Q: The target is the Restriction endonuclease type IV Mrr domain-containing protein from Campylobacter.

Target sequence: MQEIKQENQVKTNQEKRVFGLAKSRKDNKESNYQKGRKYELYIKNFFENKEYKVYPKGYIEKRKDGGIDLIAYKNNEMALIQCKNWTNPPKQKELKVFVINCDLYINQNKDKIKDKTIRKLFITSNSKQDYGVKCFLEEYNKQNDIKIEYIIINTED

Starting minibinder: QNPTLVLKKSDSFEEIKAKVIAFAMELKKAGFPVDKKELEFFKKMMDLAIEAPDELKNDVRDYAIYTLLGSIGFEEQPVNN

Backbone model:
Amino acid sequence: MQEIKQENQVKTNQEKRVFGLAKSRKDNKESNYQKGRKYELYIKNFFENKEYKVYPKGYIEKRKDGGIDLIAYKNNEMALIQCKNWTNPPKQKELKVFVINCDLYINQNKDKIKDKTIRKLFITSNSKQDYGVKCFLEEYNKQNDIKIEYIIINTED
Amino acid sequence: QNPTLVLKKSDSFEEIKAKVIAFAMELKKAGFPVDKKELEFFKKMMDLAIEAPDELKNDVRDYAIYTLLGSIGFEEQPVNN
Repeated sequence: MQEIKQENQVKTNQEKRVFGLAKSRKDNKESNYQKGRKYELYIKNFFENKEYKVYPKGYIEKRKDGGIDLIAYKNNEMALIQCKNWTNPPKQKELKVFVINCDLYINQNKDKIKDKTIRKLFITSNSKQDYGVKCFLEEYNKQNDIKIEYIIINTED
Repeated sequence: QNPTLVLKKSDSFEEIKAKVIAFAMELKKAGFPVDKKELEFFKKMMDLAIEAPDELKNDVRDYAIYTLLGSIGFEEQPVNN
């Protein structure tokens, strides 16, 4: 039975956070998590070399799927970035989840980003683009002011 | 009985960085599996959080904390008022 207090209540009255031993520790995420984390760091460095300040939002969400991996800032630009380092090209489902998470972030943070130019960057190491993804991108970008930019960045084979 | 880490709202990011590092070192002395690479990653991420824009500071900080403490088998617990 859960008797966990809501984090919101704790944060509004007397904010303290307690960390203790986990009840069941699982052997963790295998190579997929580690491979994704390495690619995220590669992309972070790629943008830092272009003078962006890059903040690894994806590192905060251990269980968030299809979320935003990085947020990159330069001048008044704010890029919401997801990185995929997959053997097969990403499918349109991944882009749909990405754009939903971007829009959720934007709506929840309007006060913080009101003067920013927002970009939505979906970055992948696979040079082949799925046909369904091509179709989704074309339709989405016709109907939305903030486009999805589908970007291929190879780390070297 | 079990070791715990307490962080307060009034703690600065520098204080949080120091407290988490000290806690990890105590856990290492007590035999918990504290990996040097994870500790170095935590330090780098906290430095990034300190310099982050205000709207991202808490997110980067929390990621750093969860990643390190999770790697040792620790997680955030409910708060008892």

A: All structures and binding effects here are computed predictions, not laboratory measurements.

Q: What does the first step, E55L, R61G and E76R, do?

A: It is predicted to diminish binding, and the variant has no reliable placement. R61G removes a like charge near the target's Arg17, but E76R replaces a salt-bridge partner of that arginine with another positive charge, which may cost more. Binder Glu55 has no steady contact to lose.

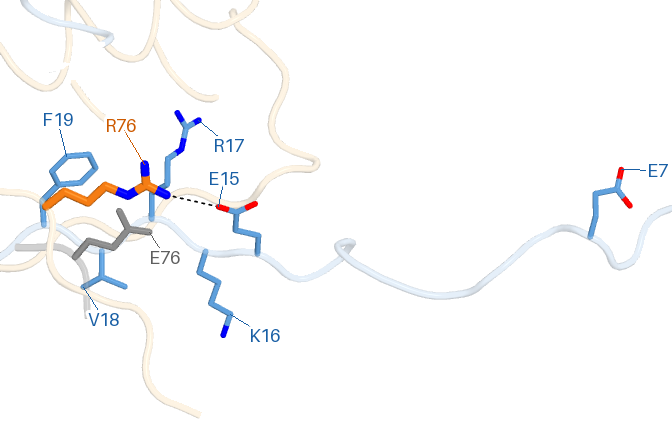
E76R near target Arg17 and Phe19, with the old side chain gray, the new one orange and target residues blue. Throughout, dashed lines are the polar contacts of just the one model drawn; only those that persist from model to model count as bonds in the text.

Q: What about T4V, L5Y and L56W?

A: Predicted binding is about unchanged, though the pose shifts. Binder Val4 rests against target Val18, which threonine only grazes. Tyr5, like leucine, pairs its backbone with target Phe19 and packs against it, while Trp56 finds no steady partner. The starting design remains the current lead.

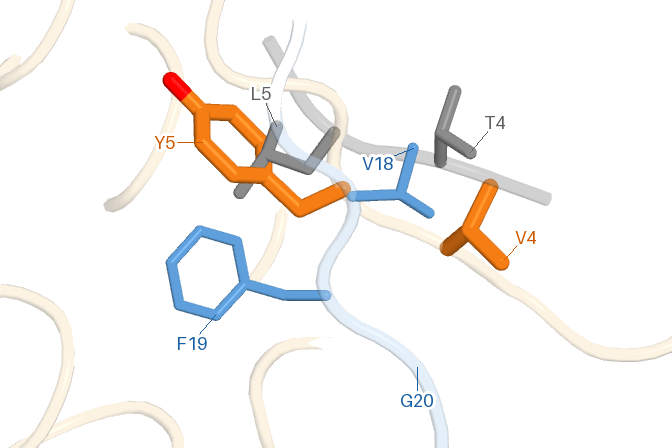
L5Y and T4V beside target Val18, Phe19 and Gly20.

Q: And A52R with V79F?

A: A weaker binder is expected, with an uncertain pose. Binder Val79 lies against target Lys16, whereas Ala52 has no steady contact. Both loop substitutions add bulk, but the contacts do not reveal which matters.

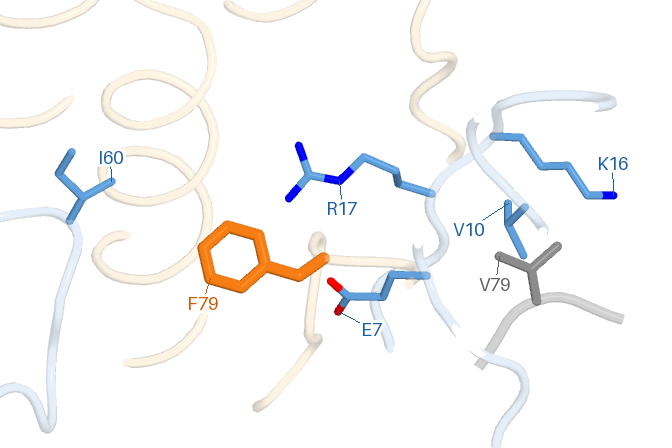
V79F overlaid on the earlier pose, near target Lys16 and Arg17.

Q: How do T4L, E55N and E75Q fare?

A: They leave predicted binding much the same, although the pose is unreliable, so they are not kept. Binder Glu75 bonds to target Gly20 through its backbone, which glutamine could also do. Binder Thr4 and Glu55 have little contact to lose.

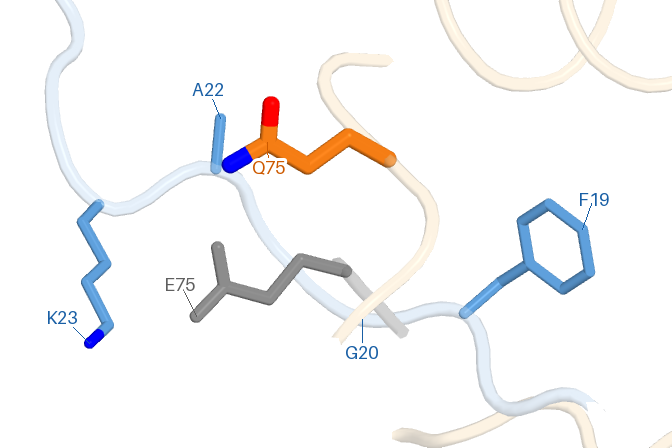
E75Q beside target Gly20 and Ala22.

Q: What happens with L48E and T67S?

A: The pair is predicted to boost binding greatly and becomes the current lead. Binder residue 48, in the second helix, trades packing on target Pro56 for a salt bridge with target Lys44, despite the target's own Glu48 nearby. Binder Ser67, like threonine, only brushes the target.

The binder's Met45, Asp59 and Tyr63 also gain contacts with target Lys44, Lys57 and Pro56, respectively. The salt bridge may help seat the helices, but neither substitution is tested alone.

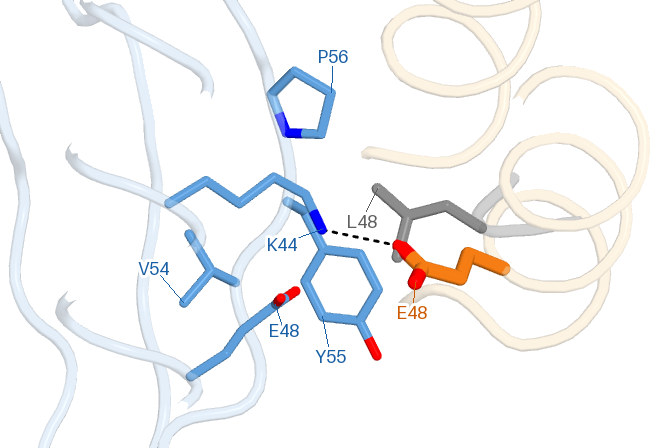
L48E among target Lys44, Glu48, Tyr55 and Pro56.

Q: What of P53L, L69I and G70F?

A: This variant is expected to be a much weaker binder and cannot be placed with confidence. In the current lead, Pro53 sits against target Tyr55 and Tyr73, and Leu69 against target Phe19. Reshaping both may spoil the fit, and a ring replacing binder Gly70 could add crowding.

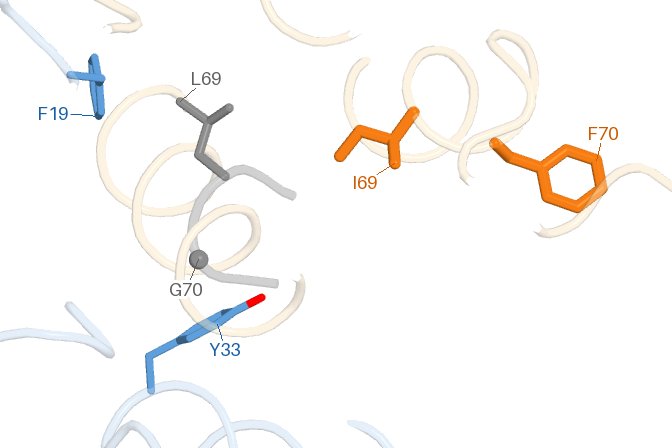
G70F and L69I overlaid on the earlier pose, near target Phe19 and Tyr33.

Q: And L56M, Y66W and L69Y?

A: Together they are predicted to diminish binding sharply. Binder Met56 keeps leucine's contacts with target Tyr55, Lys57, Ile71 and Tyr73. However, Trp66 loses tyrosine's hydrogen bond to target Arg17, and Tyr69 loses leucine's hold on target Phe19. The larger rings may fit this patch poorly.

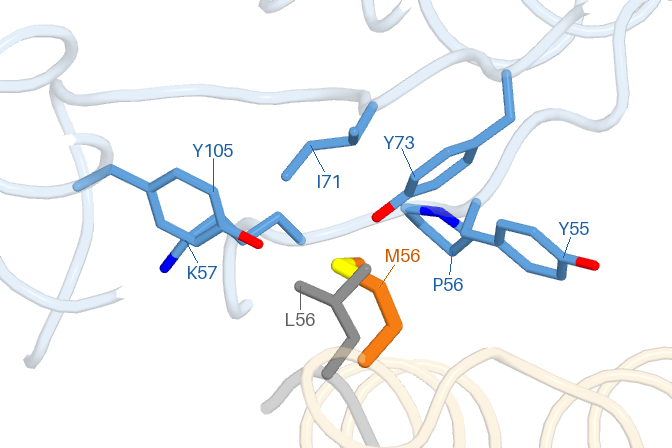
L56M among target Tyr55, Lys57, Ile71 and Tyr73.

Q: What comes of N2L, K44R and E75V?

A: A far weaker binder is expected, with no dependable pose. Binder Asn2 and Lys44 only skim the target, while Glu75, on the second strand, bonds to target Gly20 and packs against Ala22. Valine would remove a like charge near target Glu61, so the contacts do not readily explain the loss.

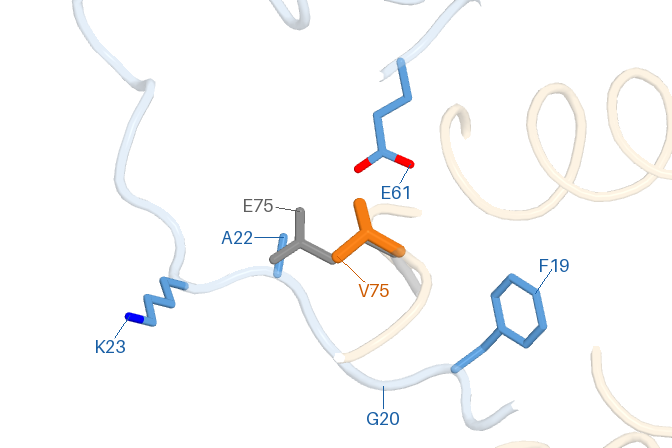
E75V overlaid on the earlier pose, near target Gly20, Ala22 and Glu61.

Q: How about T4K, E55F and Q77I?

A: These are predicted to diminish binding. Binder Lys4 gains packing against target Val18. Phe55 reaches target Tyr105 but forfeits glutamate's salt bridge with target Lys112. Ile77 keeps the backbone bond to target Val18 but loses glutamine's hydrogen bond to the backbone of target Gly20. Either polar loss could contribute.

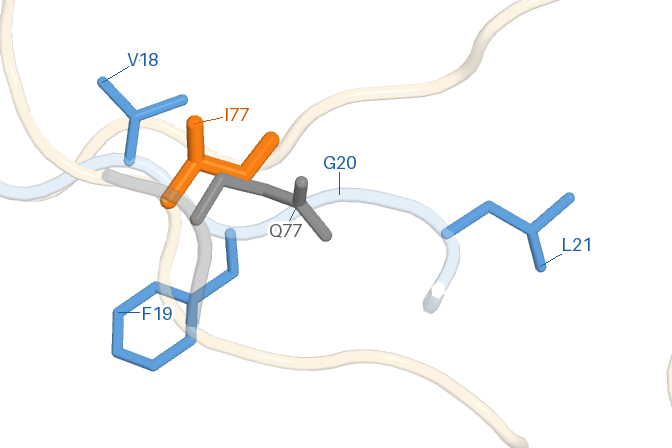
Q77I beside target Val18, Phe19 and Gly20.

Q: And T4K paired with Y66D?

A: The result is expected to be a weaker binder. Its Lys4 again meets target Val18, but Asp66 hardly reaches target Phe19 and Tyr59, against which tyrosine packs, and the hydrogen bond to target Arg17 disappears. Aspartate is probably too short and polar for this aromatic patch.

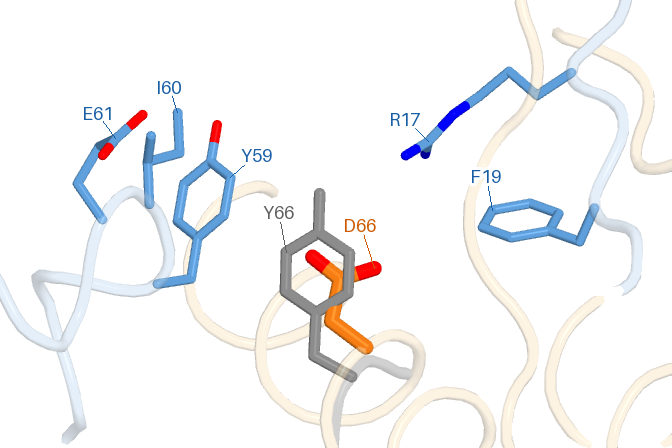
Y66D near target Arg17, Phe19 and Tyr59.

Q: What do L5I, K9Q and L56K do?

A: They are predicted to diminish binding severely, leaving the pose unresolved. Binder Leu5 and Lys9 bond to target Phe19 and Glu15 through backbone atoms, which the replacements retain. L56K is a plausible cause, since it would put a positive charge among hydrophobic groups and beside target Lys57.

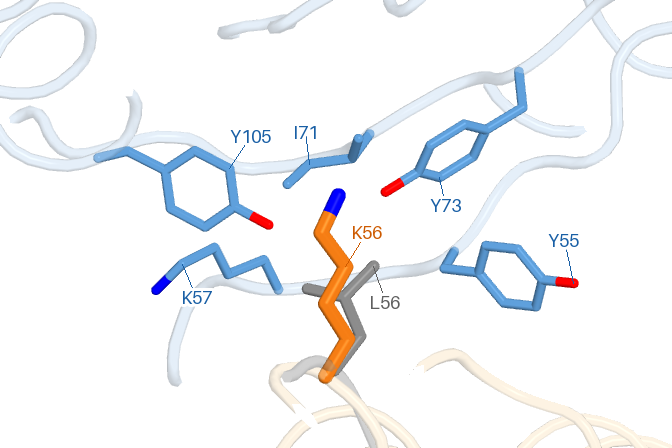
L56K overlaid on the earlier pose, among target Tyr55, Lys57, Ile71 and Tyr73.

Q: What about E48L, Y66K and S67T?

A: Expect a much weaker binder, with no trustworthy placement. Two substitutions restore starting residues, giving up the salt bridge to target Lys44. The third swaps the binder's Tyr66 ring for a charge that target Arg17 could repel.

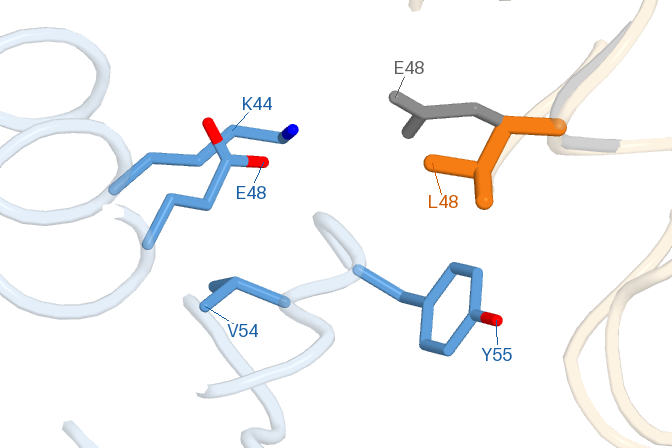
E48L overlaid on the earlier pose, near target Lys44, Glu48 and Tyr55.

Q: And T4K, M45I and Q77I?

A: This set is predicted to boost binding and becomes the current lead. Binder Lys4 and Ile77 both pack against target Val18, though residue 77 loses its contacts with target Phe19 and Gly20. Ile45 keeps methionine's contact with target Pro56 but leaves target Lys44, and binder Glu48 gains packing against target Tyr55.

T4K and Q77I also appear in the earlier, unfavorable combination with E55F. That suggests Ile45 helps, Phe55 hurts, or both.

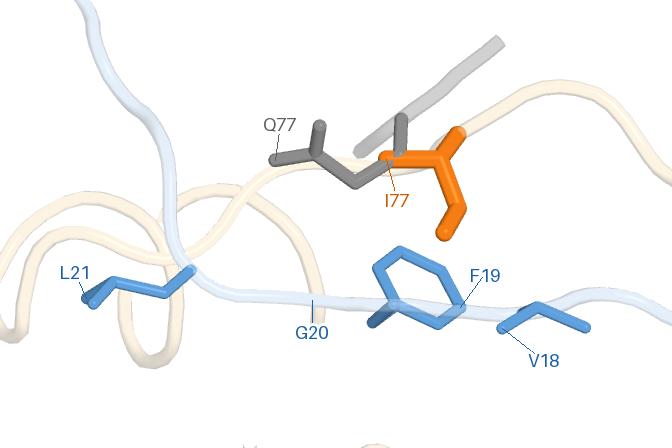
Q77I alongside target Val18, Phe19, Gly20 and Leu21.

Q: How do F32W and I77R turn out?

A: They are predicted to diminish binding greatly, and no convincing pose emerges. Binder Phe32 just grazes target Leu21, so tryptophan might disturb the binder's own packing. Arginine at 77 may suit target Val18 less well than the compact, hydrophobic isoleucine.

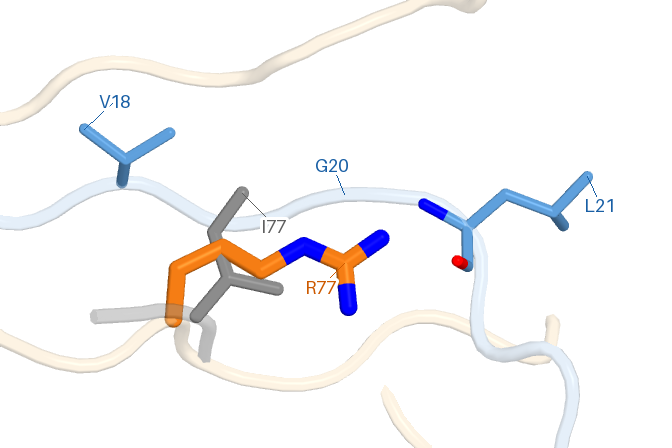
I77R overlaid on the earlier pose, near target Val18, Gly20 and Leu21.

Q: What of K44T and E55D?

A: The variant is expected to be a far weaker binder, its placement uncertain. K44T would remove a like charge near the target's Lys44, while shortening binder Glu55 might lose packing against target Asn109 and Lys112. Both replacements also favor helices less, which may matter.

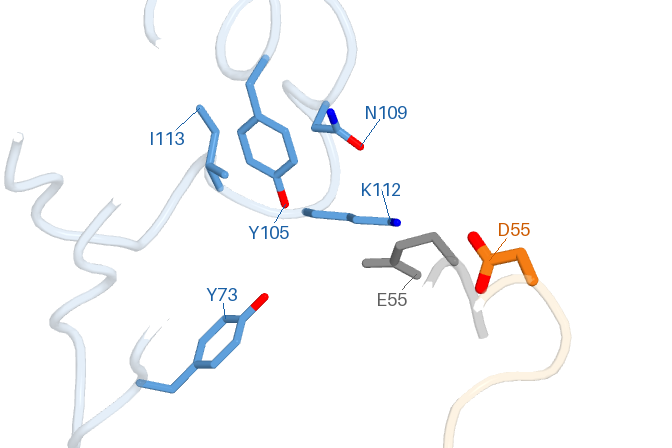
E55D near target Tyr105, Asn109 and Lys112.

Q: And K9G, E48D and L56T?

A: They are predicted to diminish binding substantially. Binder Gly9 retains the backbone bond to target Glu15 but loses the packing. Asp48 makes no steady contact, so the salt bridge to target Lys44 is gone. Thr56 touches target Ile60 instead of the cluster around Tyr55. The shorter side chains probably fail to anchor the helices.

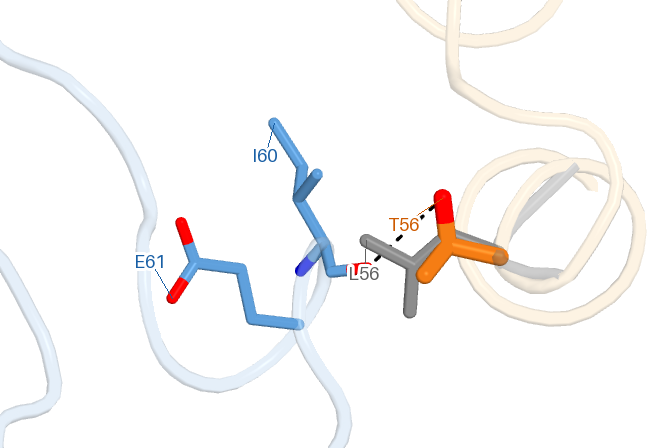
L56T near target Ile60 and Glu61, with the old binder overlaid on the new pose.

Q: Which design is best overall?

A: The one carrying T4K, M45I, L48E, T67S and Q77I. It is expected to be a much stronger binder than the starting design, and its interface is predicted with confidence.

Final sequence: QNPKLVLKKSDSFEEIKAKVIAFAMELKKAGFPVDKKELEFFKKIMDEAIEAPDELKNDVRDYAIYSLLGSIGFEEIPVNN

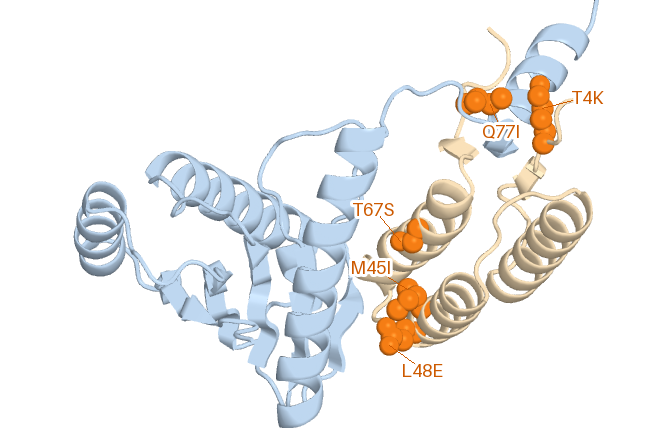
The whole final complex, with the target pale blue, the binder pale orange and side chains that differ from the start as orange spheres.

Q: What does this target want from a binder?

A: The predictions favor backbone pairing along the target's Glu15 to Ala22 stretch, through binder residues 5, 7, 9, 73, 75 and 77. Target Phe19 is covered by the binder's hydrophobic Leu5, Leu7, Ile65, Tyr66 and Leu69, while target Arg17 takes salt bridges from Asp62 and Glu76 and a hydrogen bond from Tyr66.

Around target Tyr55 and Pro56, they favor nonpolar packing from binder Ile45, Pro53 and Leu56, flanked by binder Glu48 and Asp59, which pair with target Lys44 and Lys57.

They disfavor positive charges facing target Arg17, replacing binder Tyr66, a ring at 69, a charged or small polar residue at 56, and shortening Glu48 or Glu55. Since every step combines substitutions, these preferences at single positions remain inferences.